Editing a nanobody against a bacterial YchJ-like protein

The starting design is a nanobody modelled against a bacterial YchJ-like middle NTF2-like domain-containing protein.

Target: MTVSLCPCLSNKTYQTCCKPFHDGVAFPKTAIELMRSRYSAYVLQLTDYLVLSTHPDKQNRGLKESILQSMKDTQWINLKILKSSLGLEIDKIGKVEFQADYINSNNHETLHEISRFKRHKSNWVYYDGIIMNNP

Starting nanobody: QVQLQESGGGLVQAGGSLRLSCAASGSTEDITAMGWYRQAPGKQRELVAVIGNVQTYYADSVKGRFTISRDNAKNTVYLQMDSLRPEDTAVYYCNATVNSGTRKNYWGQGTQVTVSS

A model of the two together, with the target as the first chain:
Amino acid sequence: MTVSLCPCLSNKTYQTCCKPFHDGVAFPKTAIELMRSRYSAYVLQLTDYLVLSTHPDKQNRGLKESILQSMKDTQWINLKILKSSLGLEIDKIGKVEFQADYINSNNHETLHEISRFKRHKSNWVYYDGIIMNNP
Amino acid sequence: QVQLQESGGGLVQAGGSLRLSCAASGSTEDITAMGWYRQAPGKQRELVAVIGNVQTYYADSVKGRFTISRDNAKNTVYLQMDSLRPEDTAVYYCNATVNSGTRKNYWGQGTQVTVSS
């Protein structure tokens, strides 16, 4: 029981930030909370959480394997949320634009994505994302 | 604008140790990661280690022998190189990454590390 900061860079401990979401004892109240919880799950390789927090319309037969493959040899080194729209406790949809730096196969790369989030049975879930071109 | 100044290179016998330093100056508050690359004669520049705010990365060839660390108060990154081998001989370059909408990379001029057998 190591007290460590949450990988999502909230400056809270993992135990008070994303762990309750990953354990299923609490649910993100906003799209940004969901996004941060999914980022932490990628860092911690919590594949089942990533499947469960994806909208059912996007949970195709190969989703878990696709997530596992995307984690192979990937080290996440930074996260920066650029902006968001909607996604508050009263909203039914939300968007979050972020940049995440990672190392894959000895290459330092950046994921720049605008992610869409929707409610499914009252809970925020990930729907899809648009990858921004590198300028 | 970020400027990087490396130091600490030199000649060392195989099995020995060196510590590289890289001090960043200028607009350093937007730096999201710092790291070290190296380029041996006749080879392409390759990533050695990166330290960011989430995780630290090491190339497989240096794991367990090299340690990257960061002193945020001094905007300085260090590479402790232990158990050096002749194949570690290269010019080592410091890198700083700034991500504020557009990713930019800044490089030091390099410091030579030579490991004799």

Its CDR2 loop lies along a target strand, making backbone hydrogen bonds with target W76 and I77. CDR1 reaches target N78 and D101, CDR3 spans target Q99, D101, H108 and T110, and framework L47 rests against target I103 and N106.

All structures and outcomes here are computed, and experiments could tell a different story. Numbering is sequential along each chain, not an antibody scheme. Every edit is to the nanobody, and each trial is compared with the best design so far, called the reference.

Trial 1. What follows from T32R in CDR1 with N53V and Q55T in CDR2? Prediction: the modelled interaction gets much weaker, with no reliable placement on the target. The original side chains hydrogen-bond to target D101, N78 and the W76 backbone, respectively. Disturbing these bonds may be costly, though no edit is isolated.

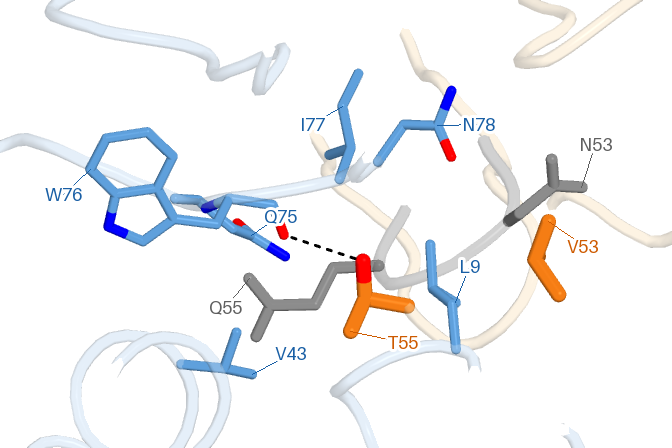
Q55T and N53V near target W76, I77 and N78, with old side chains gray, new ones orange and target residues blue. Dashes in these pictures mark polar contacts in a single prediction; the text counts only contacts that most of the models share.

Trial 2. How does T56L in CDR2 fare with N99D and T102W in CDR3? Prediction: the variant comes out far behind, its pose uncertain. T56 and T102 have little target contact to lose, but N99 donates a hydrogen bond to target D101, which a charged aspartate cannot. The added bulk could also matter.

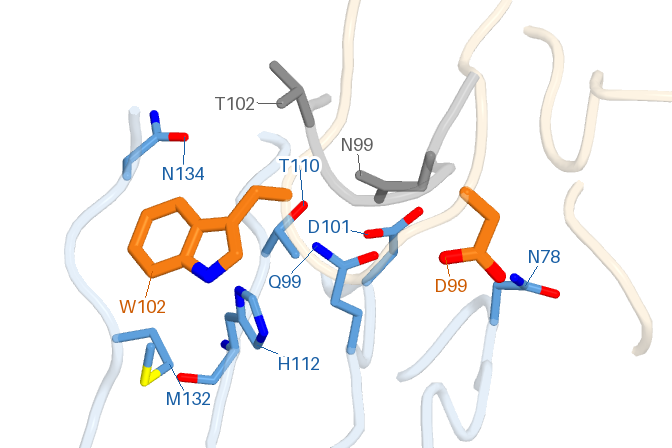
N99D and T102W overlaid on the earlier pose, near target Q99, D101 and T110.

Trial 3. What about T32D, V54W and Y57L? Prediction: they are expected to reduce affinity sharply, and no dependable pose emerges. V54 nestles among target L9, Y39, V43 and W76, where tryptophan may be too large. Leucine also cannot keep Y57's hydrogen bond to target N106.

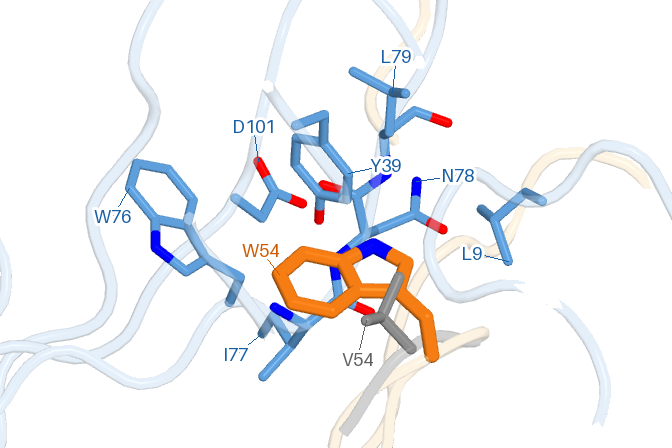
V54W overlaid on the earlier pose, near target L9, Y39 and W76.

Trial 4. Where do Q55D and Y57M leave the design? Prediction: far behind, with its position unresolved. Q55 hydrogen-bonds to the target W76 backbone, which a shorter acid may fail to do. Methionine lacks Y57's ring against target I103 and its hydroxyl for target N106.

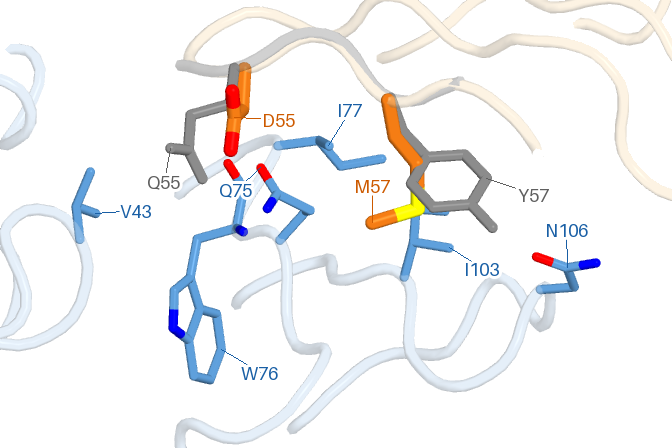
Q55D and Y57M overlaid on the earlier pose, near target W76, I103 and N106.

Trial 5. What happens with T32S, G52P and N99K? Prediction: the modelled interaction weakens greatly, leaving no trustworthy pose. G52 only grazes target I77, but proline could distort CDR2. Lysine might also be too long for N99's place by target D101 and T110.

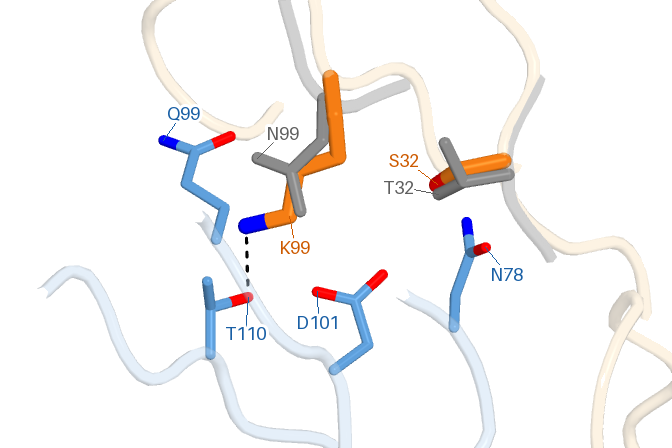
N99K and T32S near target N78, D101 and T110.

Trial 6. How do V54I and N99D compare with the reference? Prediction: they come out about level. I54 trades contact with target W76 for P7. D99 loses its hydrogen bonds but forms a salt bridge with target K80, while binder R103 forms one with target D101. Gains may offset losses, so N99D need not explain trial 2.

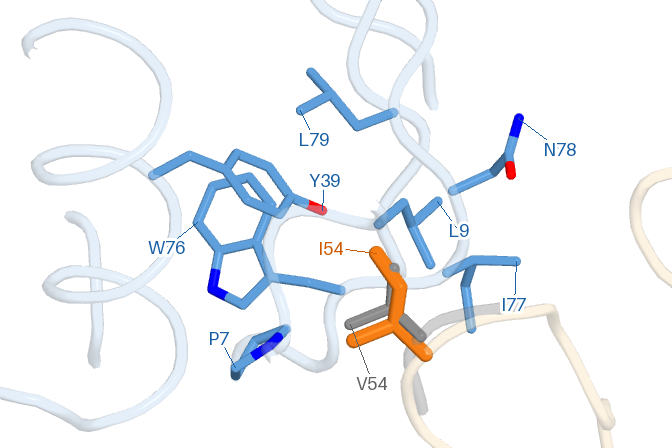
V54I near target P7, L9 and Y39.

Trial 7. What does Y57R do alone? Prediction: it is expected to reduce affinity greatly, and the complex cannot be placed reliably. Tyrosine lies against target I103 and hydrogen-bonds to target N106. A flexible, charged arginine probably replaces that ring poorly.

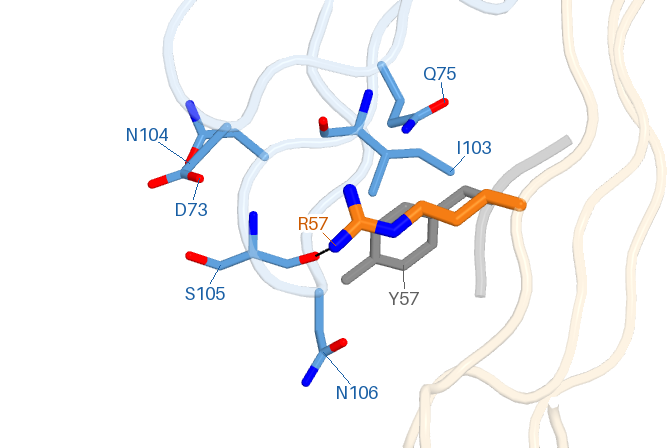
Y57R near target Q75, I103 and N106.

Trial 8. What comes of N99Q and S100N in CDR3? Prediction: the modelled interaction stays much the same. Binder Q99 keeps the hydrogen bonds to target D101 and T110 and adds a backbone bond to target K80, while N100 makes only glancing contact. Elsewhere, binder Q55 loses its backbone pairing with target W76.

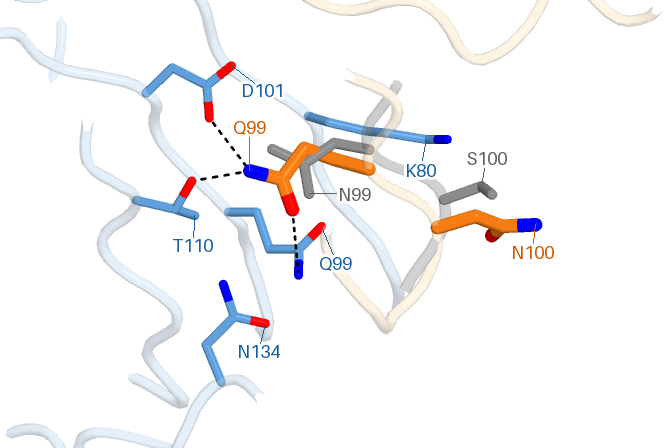
N99Q and S100N near target K80, Q99 and D101.

Trial 9. What is the effect of T97S in CDR3? Prediction: little change. Removing the methyl group loosens contact with target H108, while binder N53 gains a hydrogen bond to the target L79 backbone. The methyl seems dispensable.

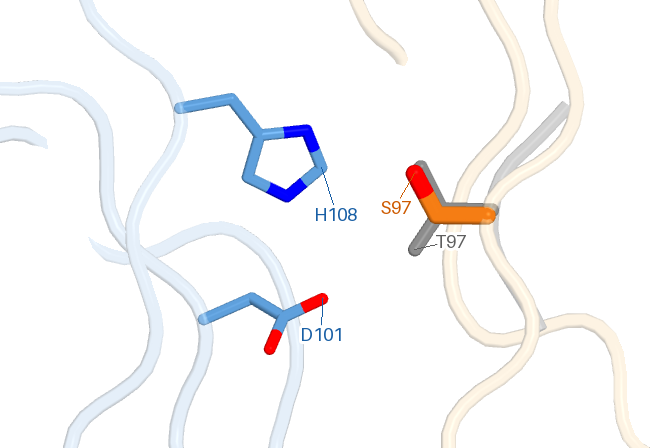
T97S near target D101 and H108.

Trial 10. How do Q55L, A59P and R103F fare? Prediction: they fall far behind, without a credible pose. The new side chains cannot reproduce Q55's hydrogen bond to target W76 or R103's to target H108. A59 merely brushes target N106, though proline could strain the binder's backbone.

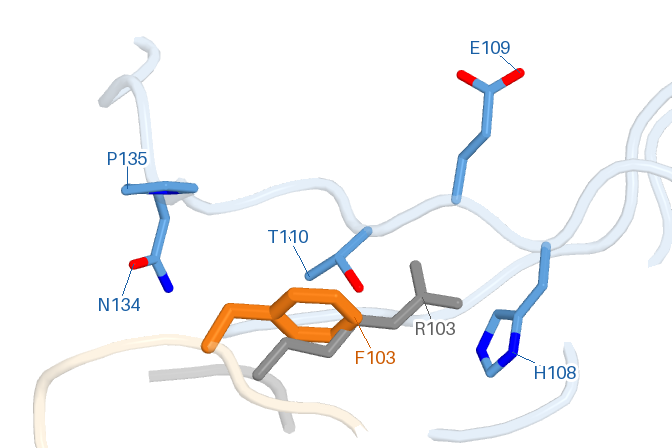
R103F near target H108, E109 and T110.

Trial 11. What results from V54D, Y57T and A59T in CDR2? Prediction: a much weaker modelled interaction and an uncertain placement. Aspartate would put a charge among the nonpolar groups of target L9, Y39 and V43. Threonine is probably too short to fill Y57's role at target I103 and N106.

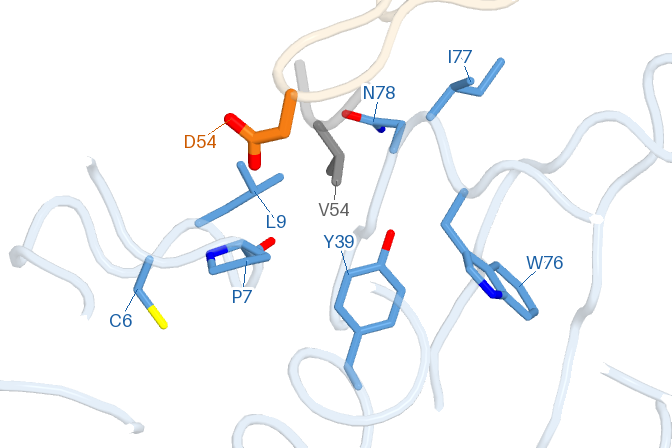
V54D overlaid on the earlier pose, near target L9, Y39 and W76.

Trial 12. What happens when T32D is paired with N53E? Prediction: the pair comes out ahead and becomes the reference. D32 gives up threonine's hydrogen bond to target D101, but bonds to target N78 and forms a salt bridge with target K80. E53 loses the side-chain bond to target N78 while keeping its backbone pairing with target I77. The salt bridge plausibly helps, although neither edit is tested alone.

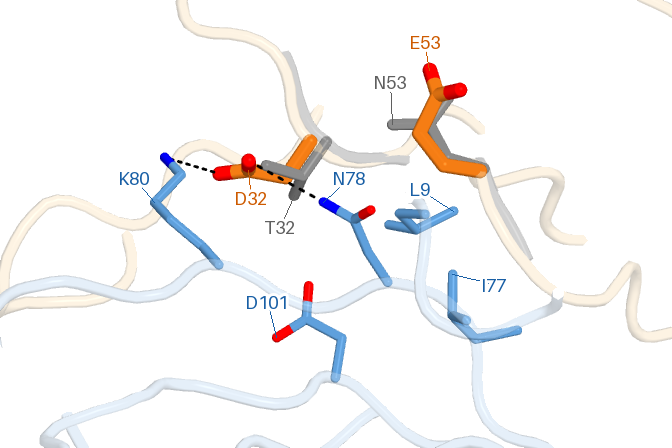
N53E and T32D near target I77, N78 and K80.

Trial 13. With D32 and E53 carried forward, what does Q55I do? Prediction: it is expected to reduce affinity substantially, with no reliable pose. Glutamine lies against target V43, Q75 and W76 and hydrogen-bonds to the W76 backbone. Since threonine, aspartate and leucine also appear here in much weaker designs, a long, neutral hydrogen-bonding side chain may be needed.

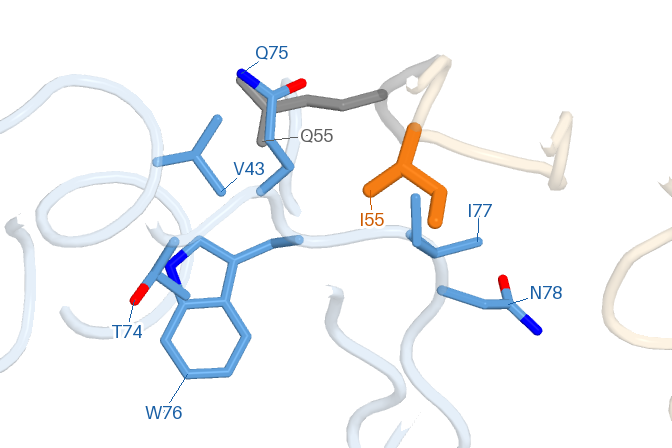
Q55I overlaid on the earlier pose, near target V43, Q75 and W76.

Trial 14. How do V54I, N99D and R103Y work together? Prediction: the design lands far behind, its placement unclear. The first two edits are tolerated in trial 6, casting suspicion on R103Y, which disturbs the bonds to target H108. However, the reference has changed, and D99 might now compete with binder D32 for target K80.

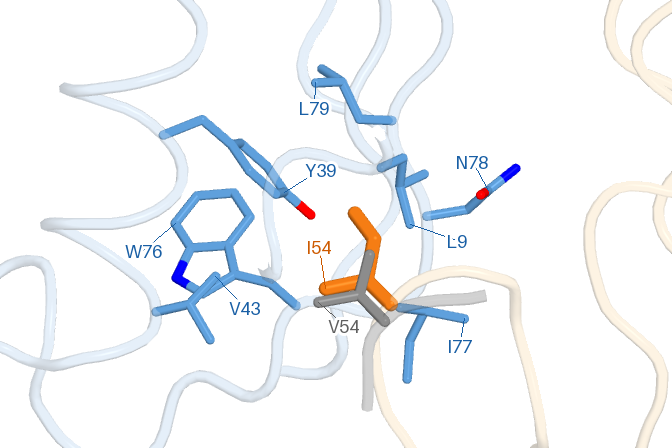
V54I overlaid on the earlier pose, near target L9, Y39 and V43.

Trial 15. What does A33V in CDR1 change? Prediction: the modelled interaction gets much stronger, and the edit is kept. Alanine only skims target I77 and H108, whereas valine sits against both, plus target N78 and D101. Some neighbouring contacts shift, but filling this gap with a small branched side chain is the likely benefit.

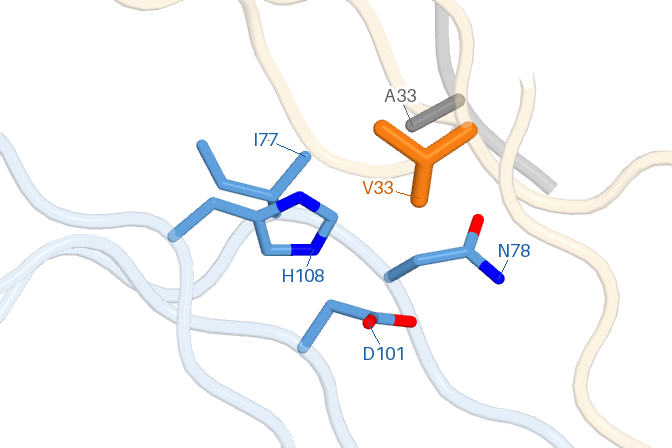
A33V near target I77, N78, D101 and H108.

Trial 16. Now that V33 is included, what about V50T, G101H and R103N? Prediction: they come out far behind, with no dependable pose. Threonine adds polarity against target I103, and asparagine lacks arginine's reach toward target H108 and T110. Histidine may crowd the spot where G101's backbone bonds to target Q99 and H112.

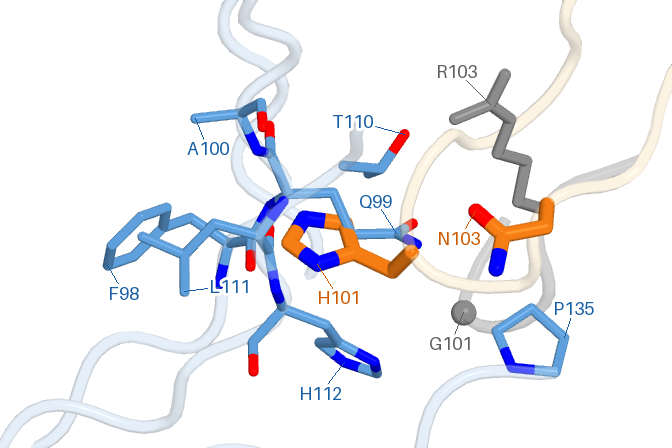
G101H and R103N overlaid on the earlier pose, near target Q99, T110 and H112.

Trial 17. What follows from E53Y, N99T and G101T? Prediction: they are expected to reduce affinity markedly. Y53 keeps the backbone bonds to target I77 and N78. However, T99 loses the hydrogen bonds to target K80 and D101, and T101 loses those to target Q99 and H112. A loosened CDR3 is the likeliest cause.

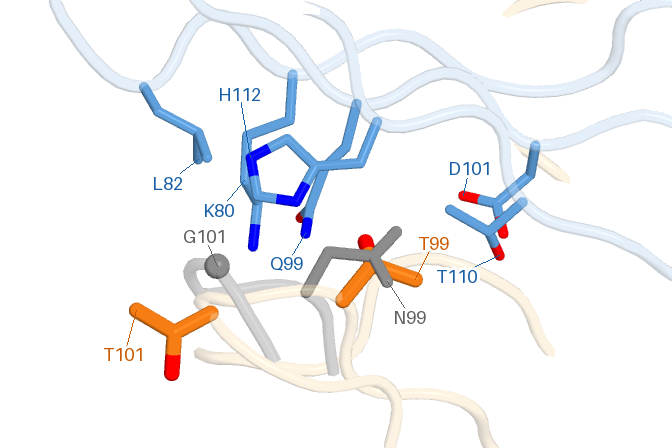
N99T and G101T near target K80, Q99, D101 and H112.

Trial 18. How do T56M, S100N and N105D fare? Prediction: they are expected to enhance affinity, and all are kept. M56 only brushes target I77, N100 retains a backbone bond to target Q99, and D105 makes no lasting contact. Binder Q55 gains a hydrogen bond to target Y39, while V54 loses contact with target Y39 and V43, and E53 its pairing with target I77. These contacts do not clearly explain the gain.

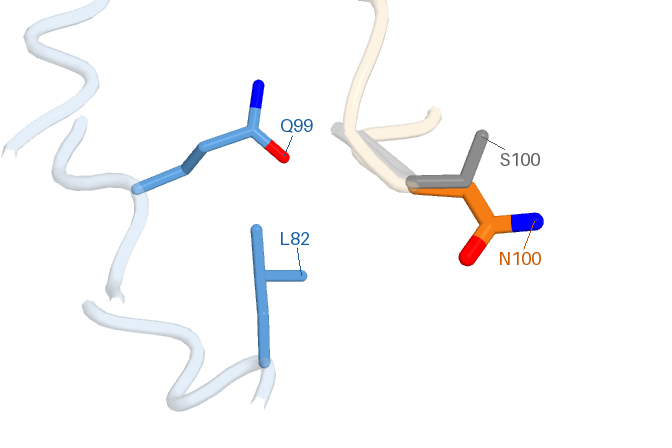
S100N near target L82 and Q99.

This last design is the best overall. It carries T32D, A33V, N53E, T56M, S100N and N105D, and comes out far ahead of the start in the prediction, with a confidently modelled interface.

Final nanobody: QVQLQESGGGLVQAGGSLRLSCAASGSTEDIDVMGWYRQAPGKQRELVAVIGEVQMYYADSVKGRFTISRDNAKNTVYLQMDSLRPEDTAVYYCNATVNNGTRKDYWGQGTQVTVSS

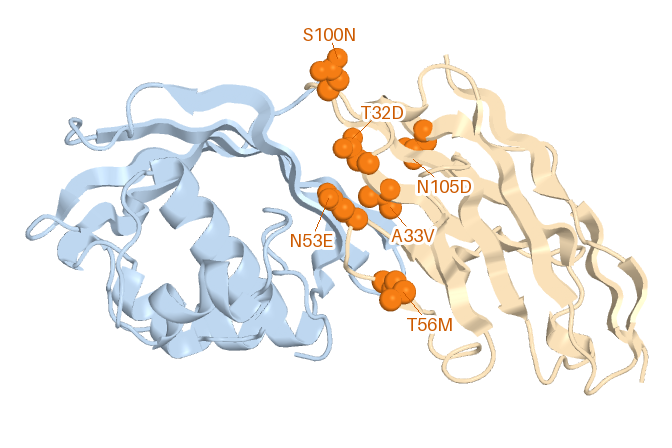
The final complex, target pale blue and nanobody pale orange, with side chains changed from the start as orange spheres.

What does this target want from a binder? Most clearly, the predictions favor a small branched hydrophobe at binder position 33, against target I77, N78, D101 and H108. They also favor keeping tyrosine at 57 for target I103 and N106, and glutamine at 55 beside target V43.

Evidence from combined edits is less certain. It favors an acid at binder position 32 facing target K80, and a modest hydrophobe at 54 by target L9. In CDR3, it favors an amide at 99 for target D101, glycine at 101 for close backbone approach to target Q99 and H112, and arginine at 103 for target H108 and T110.

The predictions argue against isoleucine at binder position 55 and arginine at 57. More tentatively, they discourage very bulky or charged residues at 54, prolines in CDR2, and edits that strip CDR3 of hydrogen bonds without replacing them.